Substitutions in a minibinder against a Thermococcaceae ATPase domain

The target was an ATPase domain-containing protein from Thermococcaceae, and the binder was an 81-residue minibinder. Nothing was tested at the bench: all structures and effects on binding are model predictions.

Target sequence: MPCKNFFTTRPIMEEDCLWDKRRKIVDDLFRTVLRGNIAILLGPRRVGKTSVVNVISQKFAKRRNHHYIYFNFSRFIGARAISIADIEPKRTSLKLITTSKSYVISLKGISVEVRKTSIEEFTSDFSTLVRILSQNSERGLLIFDEAQVLARLKNLDFRGLIQEITDSYPNISMIFTGSMPGLLIEYLNPGPDKPNFMRASETFTLSRWNVEEGLEFLKKGFESYGISVRNELELERAVKELGGIPGFISYYGITVINLVRSGVPVEKALPRALEESKRYALEEWKKDLEAFLNVYNSPIYVEVMKVLASSYPTALKGAEVYRRMNRAPKRIQHIYKYLDVLEKVGFIRSEGGKYWIEDPILRELLT

Starting design: GNKKIMKTLKDIIEILEKLPGYDPGLEDRAEDLIDKMKERPPTKEEIEKGKKLLKDMKDMYGEESDELEKLFDELEKELNS

The two are predicted to dock like this:
């Protein structure tokens, strides 16, 4: 069936709806998964990571005796802590029944209950679930979406379970995704004296689109809705001003379609849709910043970012950021700790000891 | 006294800074309090800032380990004494 919702702001489930240029990373990541390896998928929020793993999960489940379990931690990005009760499958190719105290997954007539109220019970039950999955599948796949959140799990270091799976079950593959790439990598690769489960891993990155990629996406999308857009410069402007973020660009696309179908001429619809999309993107970034500040509770983070936003396009050294701050840490050396956190969560970038905010919407929010 | 509060805060931060996703803002708040306690007993306002810092640390890292819970309990006792 042809895709009927090319400009969707919801995660895609079907490969036919996935933009052609995403299909190569799906294929490469899928091959890593079929080898029994760990795949790490990085990229900013709304870049399409969930759509990629959704498509992979569907492709995986179409194979005989291949089963997946999908965990999603997106709603906890702003949580200071999570518990074992929050480690609950959102979706699976298996039969799933959930209650407030446990979940039950059934495979080939075998039911495994994973209890969520005691660390000891959860750990034993989860290990049993993975063992049963391994013993009764040609391959199994565990997907942890926004997995950097697992670093906030109280009373259990989940990496112990990851290591057990890696050591014990070569037919169980794992995907970890994260929109806070430095935090996810730090969690999964804690240093030379820590578990070696990362040896079997491969890292993939979904980057924001450049202007050419975003333009191609918009043109293909408008064509699929039967709408001809002649003003390529305005489309390029929209891609640039929305930071190349696929989720915002898709929102722009459907907004144009809705305006045109309501009788607005294309030449008027384009700038109206861009303004609406920028308002939408600003609200989304405001939510992301609020979630960050709920976890990282210091006004210094915002002040650092305001200095960087005001200086853009000039990238600044840490000492330059410090000198421009109205409210700075007592010690100049501490500025680098704040910059490190902001880089790990993906709000700023650095090169050659200089820092900047890449996202134009985030810069606008802070100025 | 003051020396015990300062030592307990330093011990807590030393553990927390090794954890993934550590917030340096907690360290700066602790150092500010320590700096003020070096020269004199803390004011009522400084004690309340210490209690709020403890609450924020427990919100994020409570039940992380037995060692950390012991240090949180010690700090709470010291701030209330």
């Amino acid at each position: 069936m042809p895709c009927k919702n090319f400009f969707t702001t919801r995660p895609i489930m079907e490969e036919d709806c996935l933009w052609d240029k995403r299909r190569k990373i799906v294929d490469d990541l899928f091959r890593t998964v079929l080898r029994g390896n760990i795949a790490i998928l990085l990229g900013p929020r709304r870049v399409g990571k969930t759509s990629v793993v959704n498509v992979i999960s569907q492709k995986f489940a179409k194979r005989r005796n291949h089963h997946y379990i999908y965990f999603n931690f997106s709603r906890f990005i702003g949580a200071r802590a999570i518990s074992i009760a929050d480690i609950e499958p959102k979706r699976t190719s298996l039969k799933l029944i959930t209650t407030s105290k446990s979940y039950v997954i059934s495979l080939k007539g075998i039911s495994v209950e994973v209890r969520k109220t005691s660390i000891e019970e959860f750990t034993s039950d989860f290990s049993t679930l993975v063992r049963i999955l391994s013993q009764n599948s040609e391959r199994g796949l565990l997907i942890f979406d926004e997995a950097q959140v697992l670093a906030r799990l109280k009373n259990l270091d989940f990496r112990g379970l990851i290591q057990e799976i890696t050591d014990s079950y070569p037919n169980i593959s794992m995907i970890f995704t994260g929109s806070m790439p430095g935090l996810l990598i730090e969690y999964l690769n804690p240093g030379p004296d820590k578990p070696n489960f990362m040896r079997a891993s491969e890292t993939f990155t979904l980057s924001r689109w450049n202007v050419e990629e975003g333009l191609e996406f918009l043109k293909k999308g408008f064509e699929s809705y039967g709408i001809s857009v002649r003003n390529e410069l305005e489309l390029e402007r929209a891609v640039k001003e929305l930071g190349g973020i696929p989720g915002f660009i898709s929102y722009y696309g459907i907004t144009v379609i809705n305006l045109v179908r309501s009788g607005v001429p294309v030449e008027k619809a384009l700038p109206r849709a861009l303004e609406e999309s920028k308002r939408y993107a600003l609200e989304e970034w405001k939510k992301d910043l609020e979630a960050f500040l709920n976890v990282y509770n210091s006004p210094i983070y915002v002040e650092v970012m305001k200095v960087l936003a005001s200086s853009y396009p000039t990238a600044l050294k840490g000492a330059e950021v410090y000198r421009r701050m109205n409210r700075a840490p007592k010690r100049i050396q501490h500025i680098y700790k704040y910059l490190d956190v902001l880089e790990k969560v993906g709000f700023i970038r650095s090169e050659g000891g200089k820092y900047w905010i890449e996202d134009p919407i985030l810069r606008e929010l802070l100025t | 006294g003051n020396k015990k509060i300062m030592k307990t805060l330093k011990d807590i931060i030393e553990i927390l800074e090794k954890l993934p996703g550590y917030d340096p803002g907690l360290e700066d708040r602790a150092e500010d309090l320590i700096d003020k306690m070096k020269e004199r007993p803390p004011t009522k306002e400084e004690i309340e800032k210490g209690k709020k810092l403890l609450k924020d640390m427990k919100d994020m890292y409570g039940e992380e380990s037995d060692e950390l819970e012991k240090l949180f309990d010690e700090l709470e006792k010291e701030l209330n004494s």

The binder's P20, G21 and D23, in the loop before helix 2, lay against target residues including Y187, Y296 and Y301. Helix 2 set P24 against the target's K337 and V341, and offered acidic side chains to K330, H334, K337 and Y338. Helix 3 and the following loop met the target's R80, K154 and N155. This design was the first baseline, the running best on which each variant was built and against which it was judged.

D32N+M60A+G62Y was predicted to be strongly deleterious. In the baseline, D32 formed a salt bridge with the target's K330, M60 packed on its R80, and G62 grazed its K154. The variant had no reliable pose. Lost charge, lost packing or a bulky ring in the loop could each have been responsible.

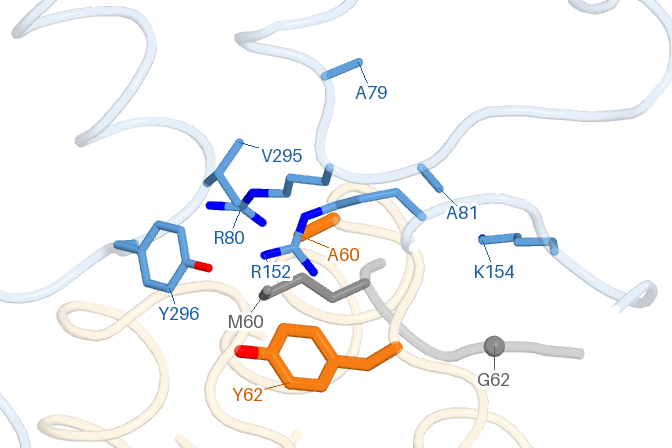
M60A and G62Y overlaid on the baseline pose near target R80 and K154, with old side chains gray, new ones orange and target residues blue. The close-ups each come from a single predicted structure, whose polar contacts are dashed; a bond that most other predictions lack is treated as absent in the text.

P20Y+Y22A+D56Y was far less likely to bind, by the model, and could not be placed with confidence. P20 had rested on the target's A151 and Y187, Y22 had made only glancing contact, and D56 had paired with the target's R80. The loop lost a rigid proline and helix 3 lost a charge, so the cause could not be isolated.

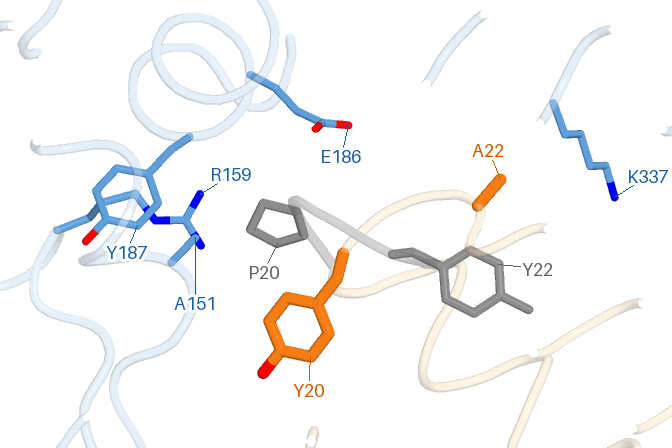
P20Y and Y22A overlaid on the baseline pose, with target A151, E186 and Y187.

M60Q alone was expected to hurt badly. No dependable pose remained once the methionine lying against the target's R80 was gone. Glutamine is similar in length but polar, which suggested that this site favored a nonpolar surface against the arginine.

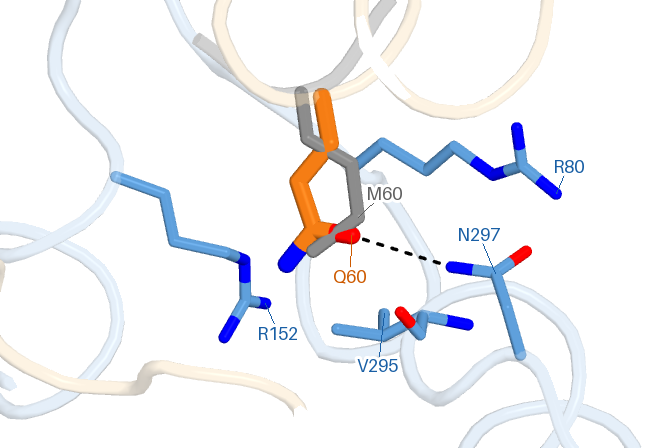
M60Q near target R80, R152 and V295.

With M60F, the design was expected to be a weaker binder, again with an uncertain pose. The penalty was smaller than for glutamine. Phenylalanine kept the position nonpolar, but its rigid ring may have fitted against the target's R80 less well than flexible methionine.

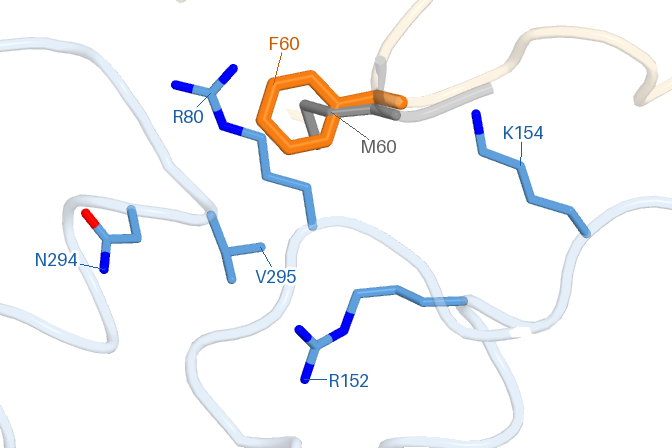
M60F near target R80, R152 and K154.

D23Q+E63Q+E64P was predicted to be neutral, so it was not kept. Q23 still packed on the target's Y296, but hydrogen-bonded to the V295 backbone in place of Y301 and the N297 backbone. Q63 stayed against the target's N155 and moved its hydrogen bond to the L156 backbone, while P64 made no lasting contact. Elsewhere, binder E27 gained packing on target H334 as D28 lost it, G21 lost its bond to target Y296, and D59 its salt bridge to target R80. Gains and losses apparently balanced.

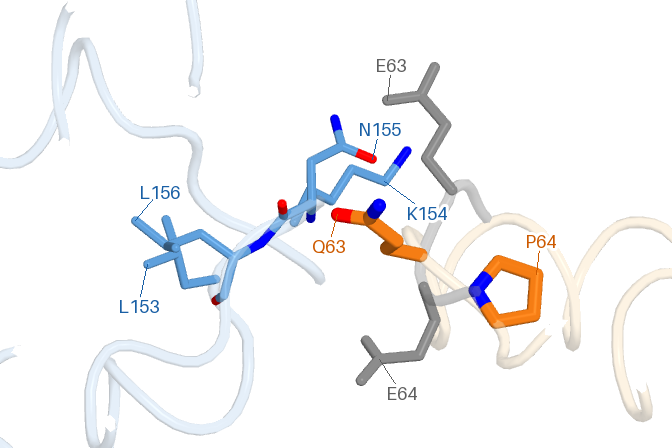
E63Q and E64P beside target L153, K154, N155 and L156.

D28E was expected neither to help nor to hurt, and the baseline stood. On helix 2, the aspartate had packed on and hydrogen-bonded to the target's H334 and Y338. The longer glutamate instead reached P329 and the K330 backbone, seemingly an even trade.

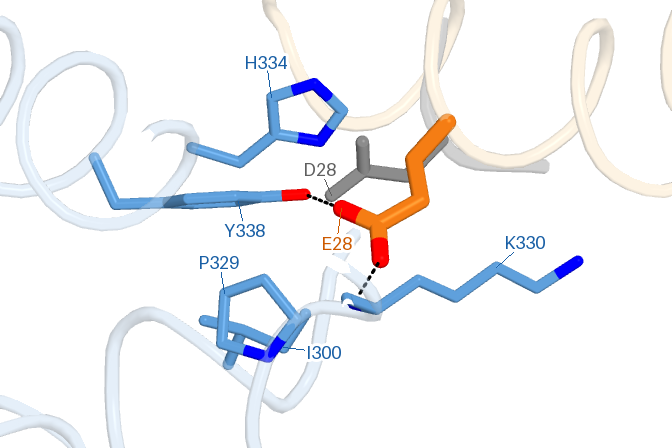
D28E among target P329, K330, H334 and Y338.

For D23E+D35W+E63M, the model predicted a much weaker binder, with no trustworthy pose. The variant lengthened the acid that had bonded to the target's N297 and Y301, removed D35's salt bridge to target K330, and replaced E63's hydrogen-bonding group at target N155 with a nonpolar one. Any of these might have mattered.

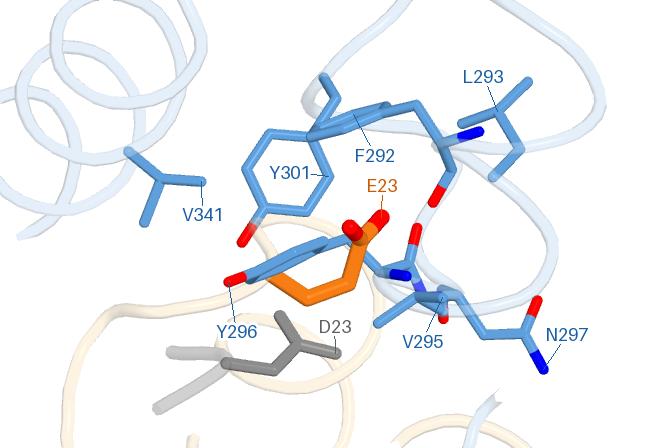
D23E overlaid on the baseline pose, with target Y296, N297 and Y301.

D23Y+D59N+E63I was predicted to be highly deleterious, and its placement was unresolved. A large ring replaced the small aspartate beside the target's Y296 and Y301. N59 lacked the charge that had paired with target R80, and I63 had no side-chain group to bond with target N155. Their separate costs were unknown.

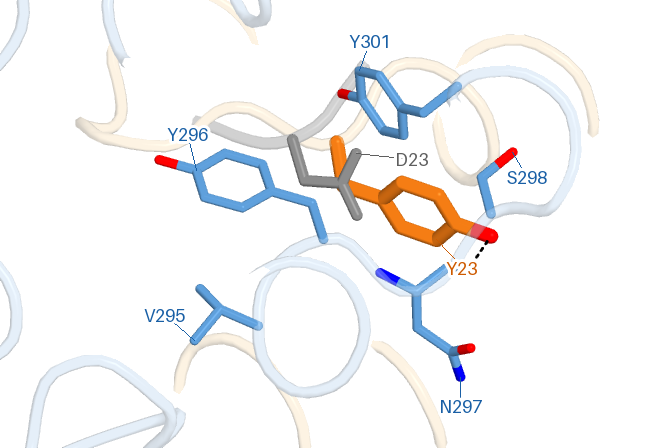
D23Y near target Y296, N297 and Y301.

P24E+E27M+E31Q, all in helix 2, made binding much less likely, by the model. P24 had packed on the target's K337 and V341, E27 had formed a salt bridge with K337, and E31 had only brushed R331 and H334. No confident pose emerged, possibly because both the packing and the charge pairing at K337 were disturbed.

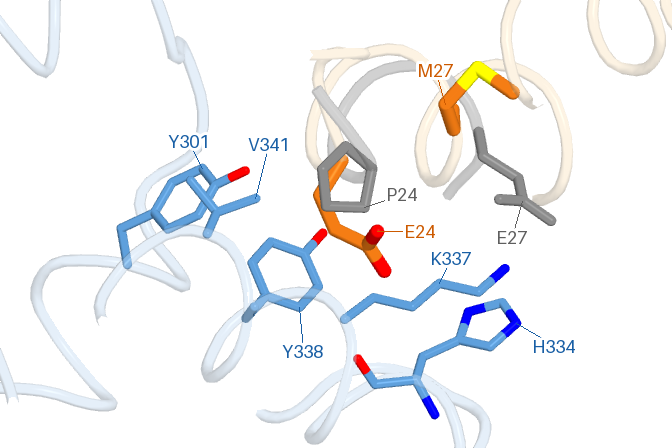
P24E and E27M overlaid on the baseline pose, with target H334, K337 and V341.

D23L on its own was expected to hurt severely and left no credible pose. Leucine has a branched shape like aspartate's but cannot accept hydrogen bonds from the target's Y301 or N297 backbone. Since glutamine had been tolerated in combination, the position seemed to need a suitable polar group more than a charge.

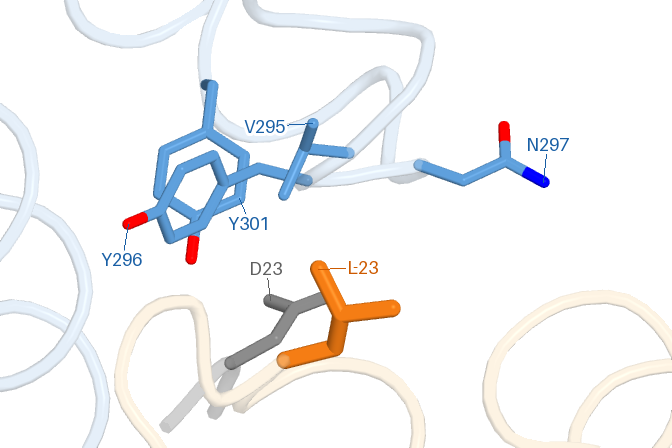
D23L near target V295, Y296, N297 and Y301.

D23Y+P24S+G62E was expected to be a far weaker binder. It changed the neighboring residues that had met the target's Y296, Y301, K337 and V341, and added an acid near its K154. The model found no convincing pose. The result echoed the earlier D23Y variant, though neither tested tyrosine alone.

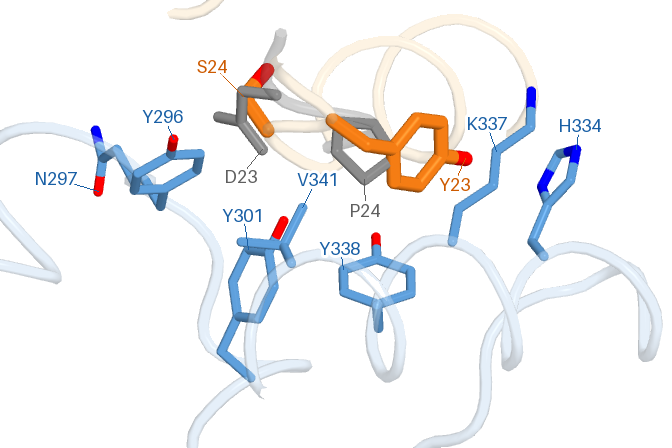
D23Y and P24S with target Y296, Y301, K337 and V341.

G25A was predicted to be beneficial and became the baseline. The glycine, early in helix 2, had scarcely reached the target's S298, Y301 and Y338, whereas alanine packed on Y338. Its methyl group probably filled a small gap, and alanine also favors a helix more than glycine does.

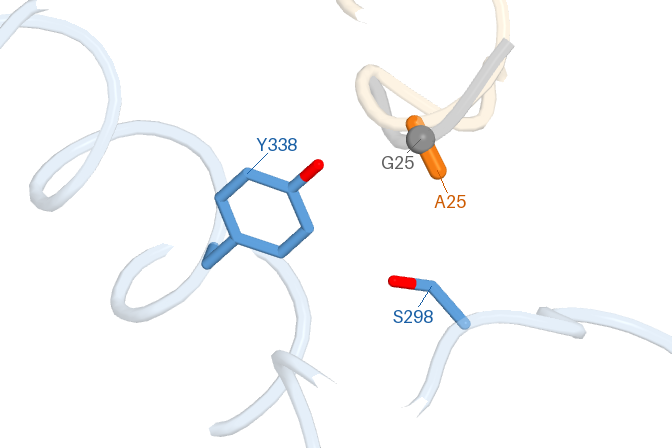
G25A beside target S298 and Y338.

Added to G25A, D28E+D59T+E64K was expected to help, and all three substitutions were carried forward. E28 again reached the target's P329 and K330 backbone, this time keeping the hydrogen bond to Y338. T59 exchanged a salt bridge with target R80 for packing, while its backbone still bonded to target K154. Where E64 had only skimmed target N155, K64 hydrogen-bonded to the backbone of A151 and L153, plausibly because its long amine-tipped chain suits carbonyl oxygens. Binder E63 also gained a backbone-to-backbone bond with target N155. No single substitution could be credited, and D28E alone had been neutral on the earlier baseline.

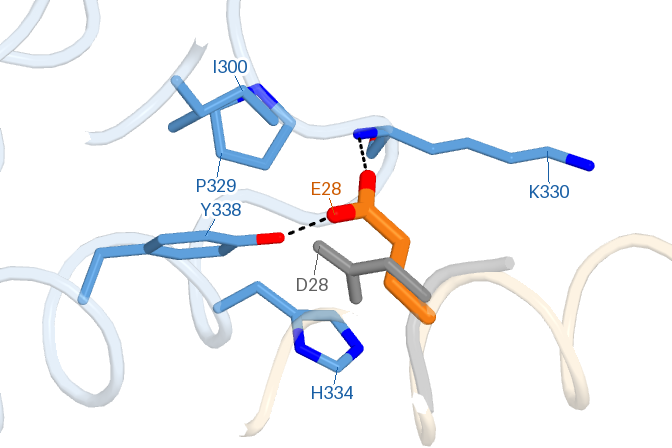
D28E with target P329, K330, H334 and Y338.

On this new baseline, D23I was predicted to be strongly deleterious, with no reliable pose. D23 had been packing on the target's Y296 and hydrogen-bonding to its Y301. Like leucine, isoleucine offered no polar group, supporting the inference that packing alone was insufficient here.

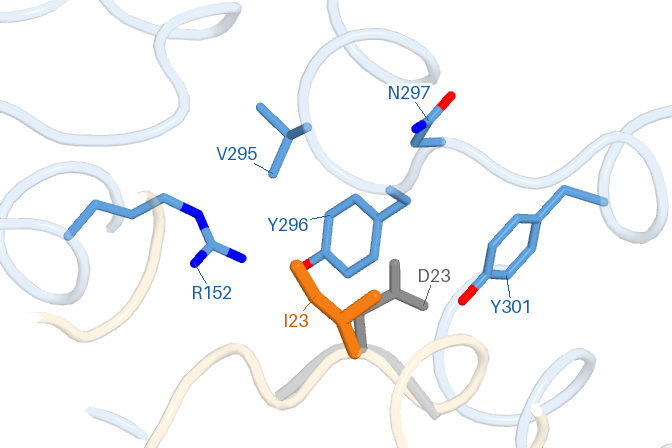
D23I near target Y296, N297 and Y301.

E31W left the design less likely to bind, by the model, and was not kept. By this stage, E31 on helix 2 formed a salt bridge with the target's R331 and a hydrogen bond with its H334. Tryptophan only packed on R331, and binder E63 lost its backbone bond to target N155. Packing on the arginine appeared to be a poor replacement for pairing with its charge.

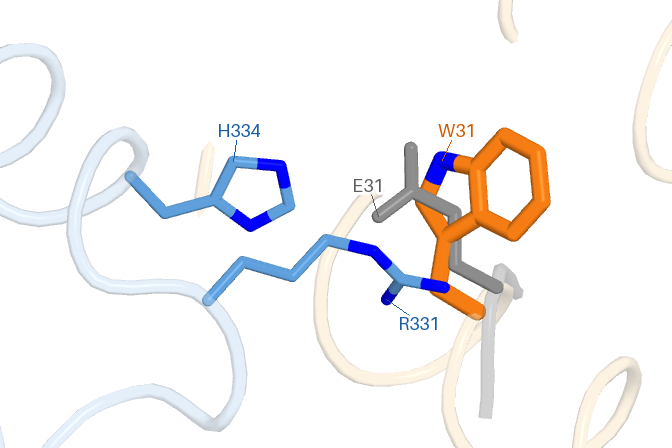
E31W beside target R331 and H334.

The best design overall carried G25A+D28E+D59T+E64K. It had a confidently modelled interface and was expected to be a much stronger binder than the starting design.

Final design: GNKKIMKTLKDIIEILEKLPGYDPALEERAEDLIDKMKERPPTKEEIEKGKKLLKDMKTMYGEKSDELEKLFDELEKELNS

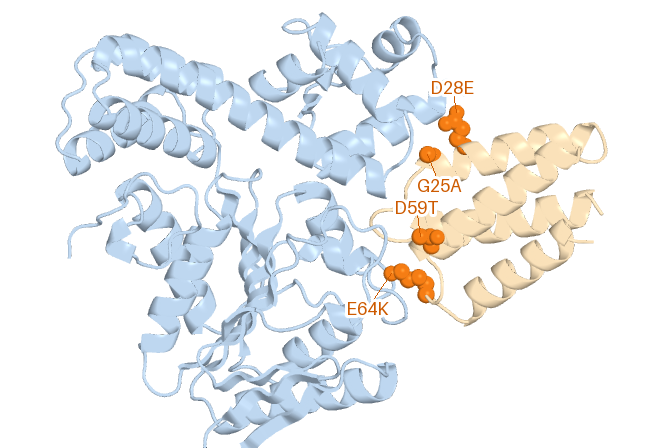
The final complex, with the target pale blue, the binder pale orange and side chains that differ from the start as orange spheres.

For this target, the predictions favored a polar hydrogen-bonding residue at binder position 23, beside the target's Y296 and Y301. Aspartate served well, and glutamine was tolerated in combination. Leucine and isoleucine should be avoided there, and variants containing glutamate or tyrosine also fared poorly. Position 60 favored flexible, nonpolar methionine against target R80 over glutamine or phenylalanine, and position 25 favored alanine over glycine against target Y338.

Along helix 2, the favored design presented acids at 27, 28, 31, 32 and 35 to the target's basic patch around K330, R331, H334 and K337. Either acid suited position 28, while tryptophan at 31 was unfavorable. P20, P24, D56 and E63 also carried the modelled interface, although they were only changed alongside other residues. T59 against target R80 and K64 against the backbone of target A151 and L153 were favored as a set with E28.